Designing a nanobody against a cytochrome c domain-containing protein

The starting design is a 123-residue nanobody that sits against strands and an adjoining loop of its target, a cytochrome c domain-containing protein.

Target sequence: MLLPLAHEKTELIEVVRITDPMRHLSAEDLVGDDVAIWEPTQANQVLTLIKDLPGSELHRCFIPGWGIRAHSATDLLFQVAFCSRCHGARLRGPSVPAAQMGIHSFDPDSPPARELLERFRGSQSG

Starting nanobody: QVQLQESGGGLVQAGGSLRLSCTASGRTSSILSVGWFRQAPGKDREFVAAILIAGGSTDNAGSVKGRFTISRDNAKNTVYLQMNSLKPEDTAVYYCAARLLGGGSLIKDADYWGQGTQVTVSS

Every structure and binding outcome here is computed, and none is measured. Residues are numbered sequentially along each chain, without an antibody numbering scheme.

All three binding loops take part. CDR1 rests on target L12 and H71, CDR2 meets target E11, A73 and T74, and CDR3 stretches from target E14 and I37 to T74, D75 and L76. The binder's framework residue F47 also leans on target T74.

1. Binder S57, in CDR2, lies against target E11 and hydrogen bonds to it. Does S57A reduce binding to the target? Result: No, predicted binding increases, and the variant becomes the parent sequence on which further substitutions are made. Alanine gives up the hydrogen bond but stays against E11. That bond may be worth little, since polar groups must shed water to form it.

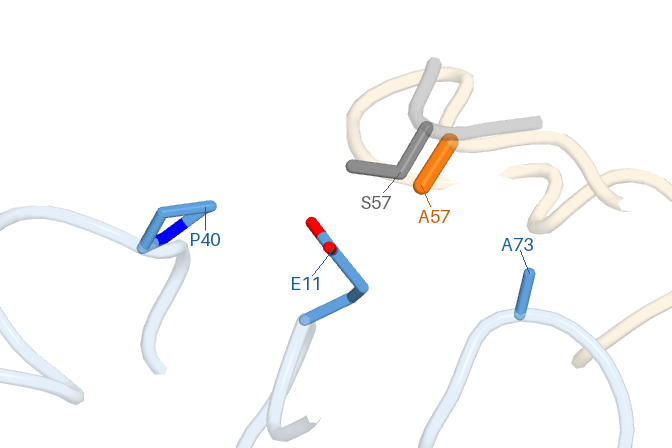
S57A near target E11, P40 and A73, with the old side chain gray, the new one orange and target residues blue. Only one of the repeated predictions is pictured each time, with dashes for its possible hydrogen bonds; some don't hold up in repeat predictions, and the text doesn't count them.

2. Binder G55, in CDR2, grazes target E39. Binder R99, in CDR3, hydrogen bonds to target H71 and the T74 backbone while lying against D75. Does G55F with R99G improve binding? Result: No, predicted binding is far worse, and the parent sequence stays. The nanobody cannot be placed reliably. Losing the arginine's bonds is a plausible cause, but this round cannot separate the substitutions.

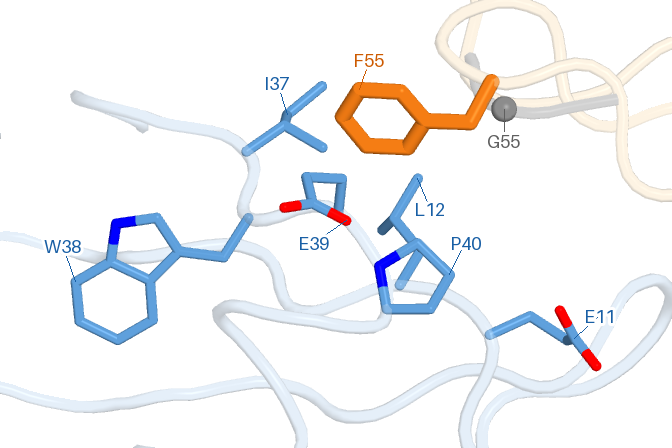
G55F with target E11, L12, I37, W38, E39 and P40.

3. R99E alone reverses the charge of the binder residue that engages target H71, T74 and D75. How should this variant rank against the parent sequence? Result: Far below it in predicted binding. No dependable arrangement of the complex emerges. Glutamate cannot donate arginine's hydrogen bonds and would bring negative charge toward target D75, either of which could explain the loss.

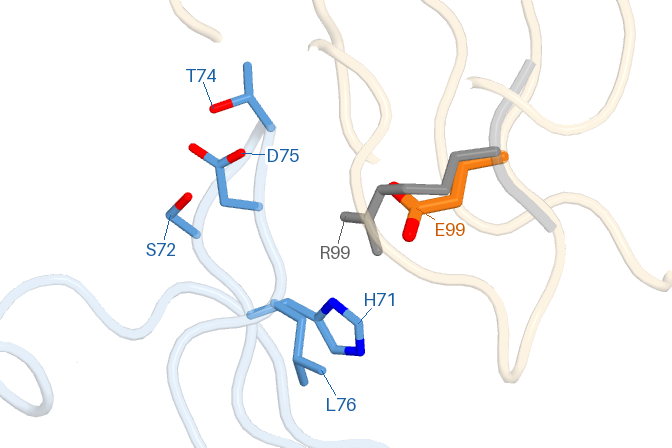
R99E with target H71, S72, T74, D75 and L76.

4. Binder G55 has only a glancing contact with target E39, as does binder T58, also in CDR2, with target A73. Does G55F with T58Y reduce binding? Result: No, it increases predicted binding, and both substitutions carry forward. F55 settles against target L12, I37, W38 and E39, Y58 still only skims A73, and binder D59 leaves target T74. Covering a largely hydrophobic patch with a ring is an appealing explanation, though a contribution from Y58 cannot be excluded.

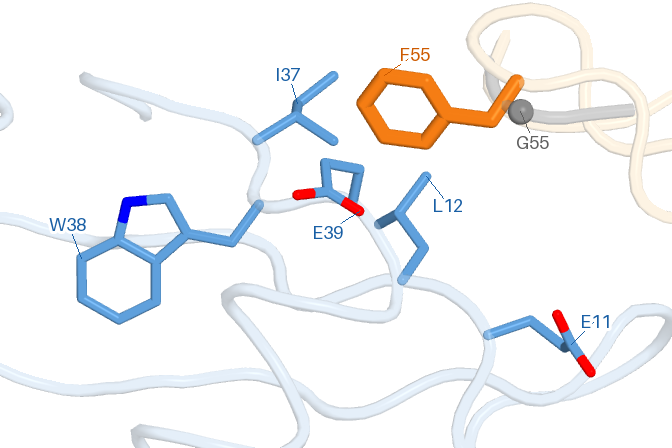
G55F among target E11, L12, I37, W38 and E39.

5. Binder I51, in CDR2, just reaches target A73, while binder R99 holds target H71, T74 and D75. Does I51M with R99M improve binding? Result: No, computed binding is much worse, and neither is kept. The binder's placement becomes uncertain. Methionine is long and flexible but lacks arginine's charge and hydrogen bond donors, suggesting that length is insufficient, although I51M may also cost something.

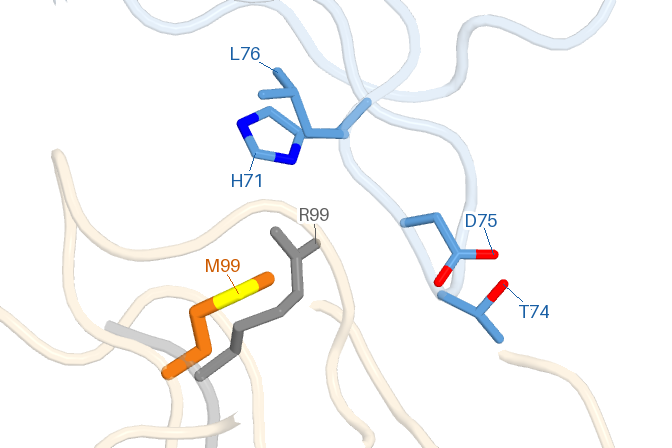
R99M beside target H71, T74, D75 and L76.

6. Binder A57 rests against target E11. Where should the A57D variant rank against the parent sequence? Result: Far below it, by prediction, so alanine stays. Aspartate still touches E11, putting like charges close together. Repulsion is the likely penalty, and the comparison with serine and alanine suggests that a small nonpolar group suits this spot.

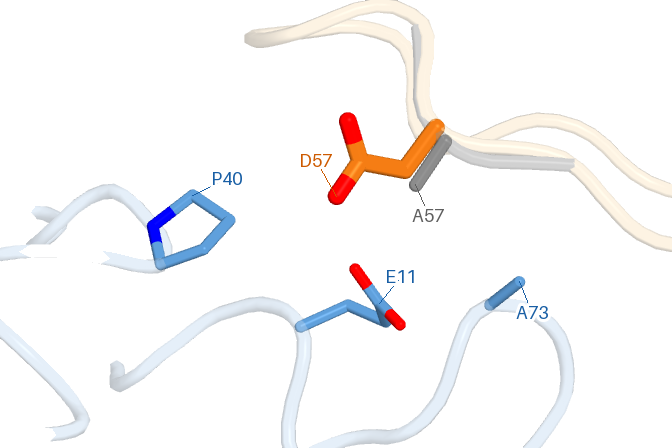
A57D with target E11, P40 and A73.

7. Binder S105, in CDR3, lies against target L76, and their backbones share a hydrogen bond. Does S105R reduce binding? Result: No, predicted binding holds about level, and the parent sequence is unchanged. Arginine preserves those contacts and adds a salt bridge to target D29. The cost of dehydrating the charges and restraining a long side chain may cancel the attraction.

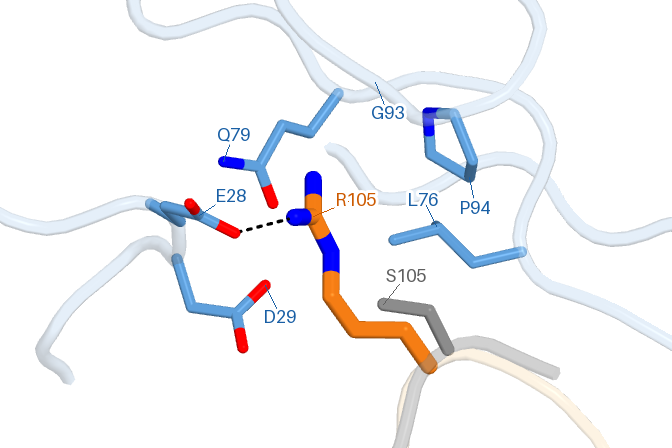
S105R with target E28, D29, L76, Q79, G93 and P94.

8. Binder G102, in CDR3, hydrogen bonds through its backbone to target E14. Does G102S improve binding? Result: No, it is predicted to be roughly neutral, and glycine stays. Serine retains the backbone bond and adds hydrogen bonds to target E14, D34 and R69. These probably replace bonds to water, leaving little net gain.

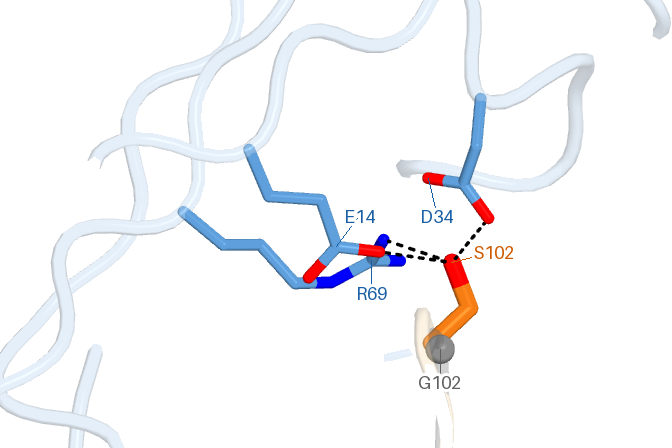
G102S beside target E14, D34 and R69.

9. Binder L32, in CDR1, nestles against target L12 and H71, and the backbone of binder G103, in CDR3, hydrogen bonds to target R69. How should L32S with G103H rank against the parent sequence? Result: Far below it in modelled binding. S32 makes no lasting contact, and H103 loses the R69 bond and merely brushes H71. Binder F55 gains contact with target P40, while binder S105 stops resting against target L76. Losing leucine's hydrophobic contact may be responsible, as may crowding the loop at position 103.

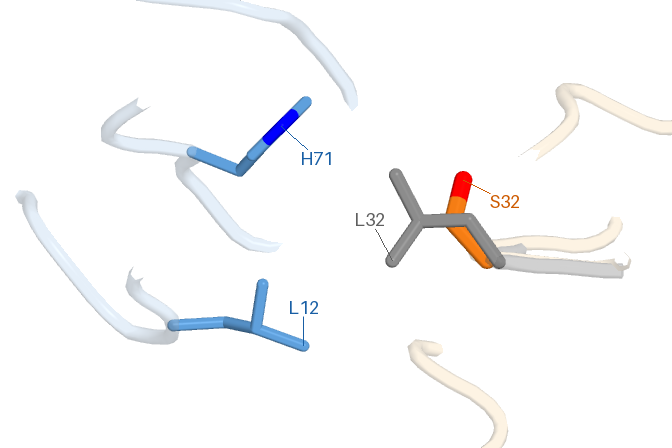
L32S with target L12 and H71.

10. L32Y alone puts a larger, aromatic side chain where the binder's leucine meets target L12 and H71. Does it reduce binding? Result: Yes, predicted binding drops sharply, and leucine stays. There is no trustworthy placement from which to read new contacts. The space probably suits leucine's size and branched shape better than a rigid ring tipped with a hydroxyl.

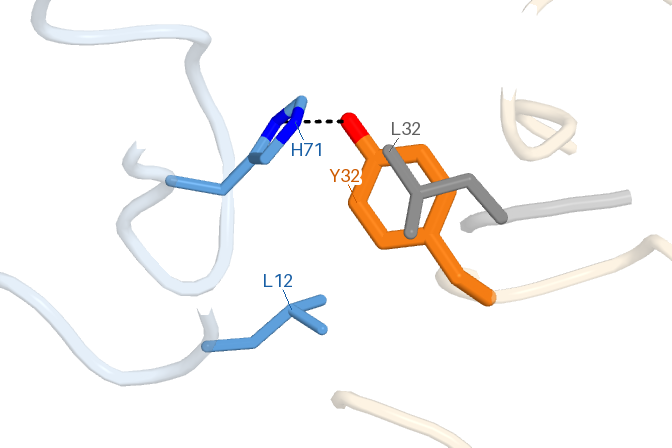
L32Y beside target L12 and H71.

11. Binder L32 touches target L12 and H71, and binder L101, in CDR3, touches target E14 and I37. Does L32K with L101K improve binding? Result: No, expected binding is far worse, and both are dropped. K32 only grazes target E14, as K101 does target D34. The nanobody shifts, losing the backbone bonds from its G102 to target E14 and its S105 to target L76, along with its L106 contact with target D75. Nearby acidic residues apparently cannot repay the loss of leucine packing.

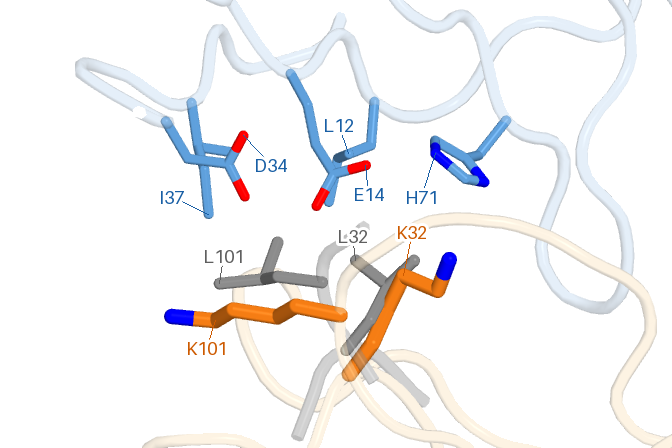
L32K and L101K with target L12, E14, D34, I37 and H71.

12. Binder L52, in CDR2, sits against target E11, L12 and A73, while binder R99 engages target H71, T74 and D75. How should L52V with R99Y rank against the parent sequence? Result: Far below it in the prediction. The complex has no reliable geometry. Tyrosine probably cannot reproduce arginine's bonding, and the shorter valine may fall short of its neighbors, but their effects are not separated.

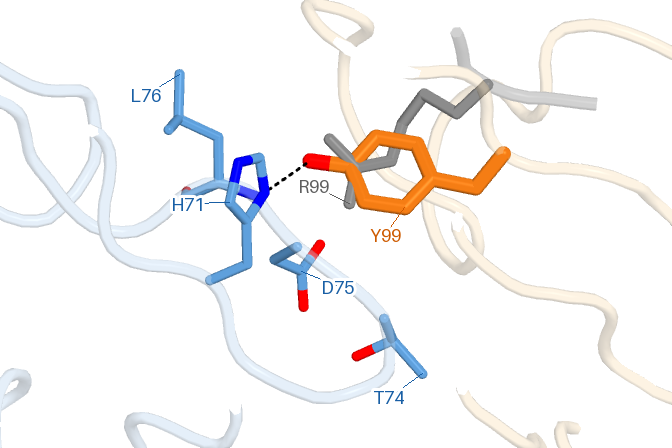
R99Y with target H71, T74, D75 and L76.

13. Binder Y58 skims target A73, in the same target stretch where binder R99 meets H71, T74 and D75. Does Y58F with R99I reduce binding? Result: Yes, it greatly reduces computed binding, and neither is kept. F58 skims A73 as before, whereas I99 has no persistent contact and binder S105 loses its hold on target L76. The missing arginine is the likelier cause, consistent with R99E alone.

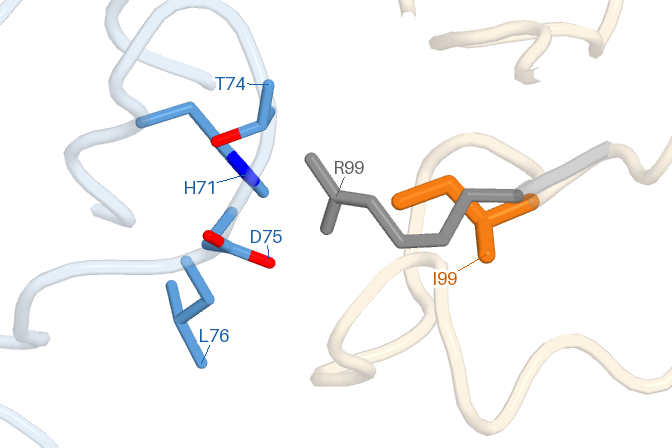
R99I near target H71, T74, D75 and L76.

14. The backbone of binder G103 bonds to target R69. Binder I107, also in CDR3, presses against target T74 and makes a backbone hydrogen bond to target D75. Does G103S with I107L improve binding? Result: No, predicted binding is worse, so the parent sequence stands. S103 only brushes target R69 and H71, L107 keeps the D75 bond but leaves T74, and binder S105 parts from target L76. Leucine's different branching may fit T74 less well, though either substitution could contribute.

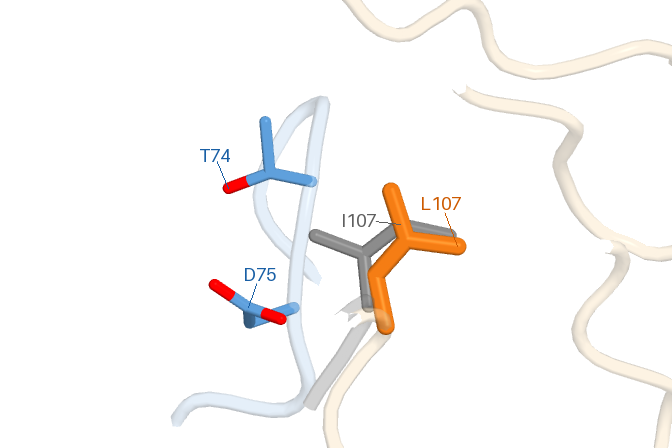
I107L with target T74 and D75.

15. Binder G103 has its backbone bond to target R69, while binder A110, further along CDR3, has no regular target contact. How should G103S with A110P rank against the parent sequence? Result: Above it in predicted binding, and both carry forward. Neither new residue steadily touches the target, but the loop's contacts rearrange. Binder G102 gains a backbone bond to target D34, binder L106 trades target D75 for L76, binder I107 settles against D75, and binder S105 releases L76. These contacts do not clearly explain the gain. Proline may stiffen the loop in a useful shape, but it is not tested alone.

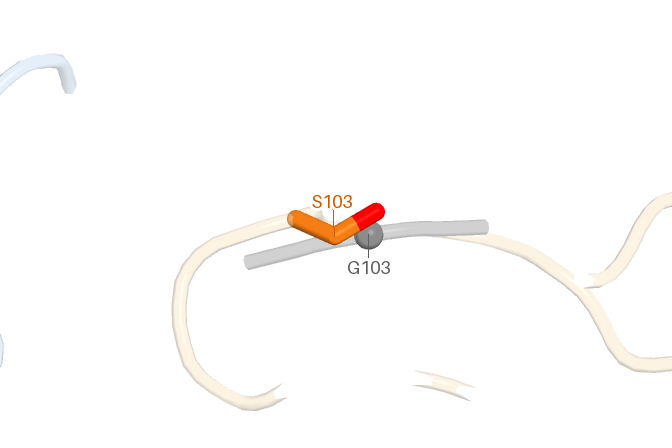
G103S, with no target residue close enough to be drawn.

16. Binder L32 rests on target L12 and H71, and binder L101 now on target E14. Does L32D with L101Y reduce binding? Result: Yes, modelled binding falls steeply, and both leucines stay. The nanobody's position is left in doubt. A charged aspartate against hydrophobic L12 is probably costly, and tyrosine's bulk may add to the trouble.

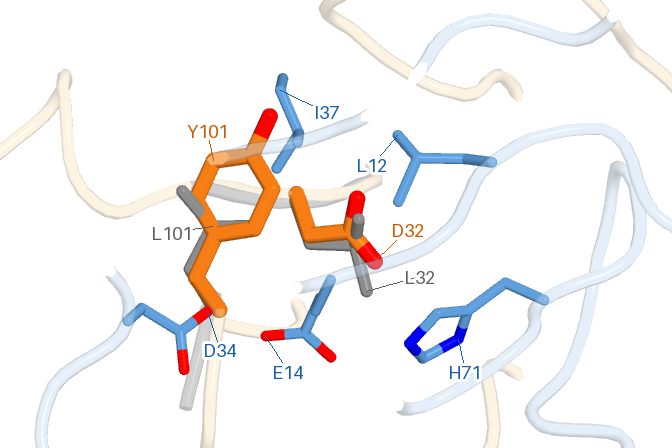
L32D and L101Y laid onto the earlier design's pose, with target L12, E14, D34, I37 and H71.

17. Binder L106, in CDR3, tucks against target L76 and P94. Does L106F improve binding? Result: No, predicted binding is far worse, and leucine is retained. Phenylalanine leaves that patch to lie against target T74, with a hydrogen bond between their backbones. Binder A50 loses its contact with T74, and binder I107 its bond and packing with target D75. The ring seems to fit leucine's site poorly, displacing its neighbors as it moves.

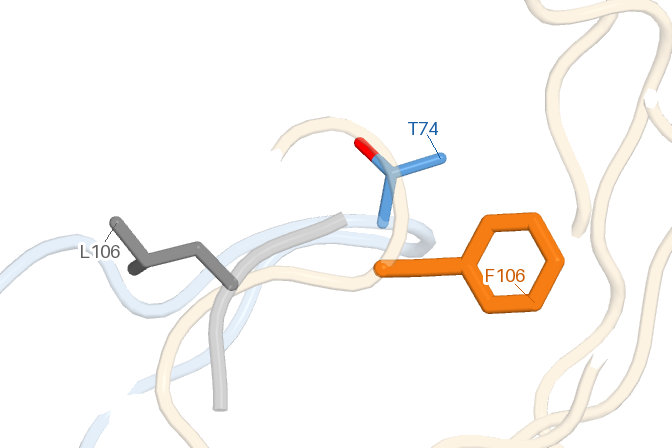
L106F beside target T74, with the old binder laid onto the new pose.

The best design overall comes from round 15 and carries G55F, S57A, T58Y, G103S and A110P. It is predicted to bind far better than the start, and its interface is modelled with confidence.

Final nanobody: QVQLQESGGGLVQAGGSLRLSCTASGRTSSILSVGWFRQAPGKDREFVAAILIAFGAYDNAGSVKGRFTISRDNAKNTVYLQMNSLKPEDTAVYYCAARLLGSGSLIKDPDYWGQGTQVTVSS

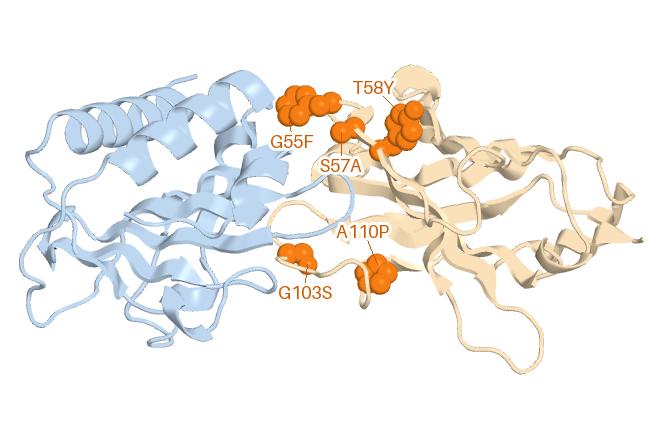
The whole final complex, with the target pale blue, the binder pale orange and side chains that differ from the start as orange spheres.

What, then, does this target want from a binder? The predictions favor arginine at binder position 99, bonding to target H71 and the T74 backbone beside D75. Around it they favor well-fitted nonpolar side chains: leucine at 32 against target L12 and H71, leucine at 106 against target L76 and P94, and a small alanine at 57 beside target E11. They also favor phenylalanine at 55, over target L12, I37, W38 and E39, together with tyrosine at 58, and serine at 103 together with proline at 110. Each of those gains belongs to a pair.

Binder F47, A50, L52, L101 and I107 supply further packing, and the backbones of binder G102 and I107 bond to acidic target residues, though the individual importance of these positions is less clear.

The predictions argue against replacing binder R99 or L32, putting an acid at 57, or enlarging L106 to an aromatic residue. Extra polar contacts at 102 and 105 bring no clear predicted benefit, so a new hydrogen bond or salt bridge is not enough reason to keep a substitution.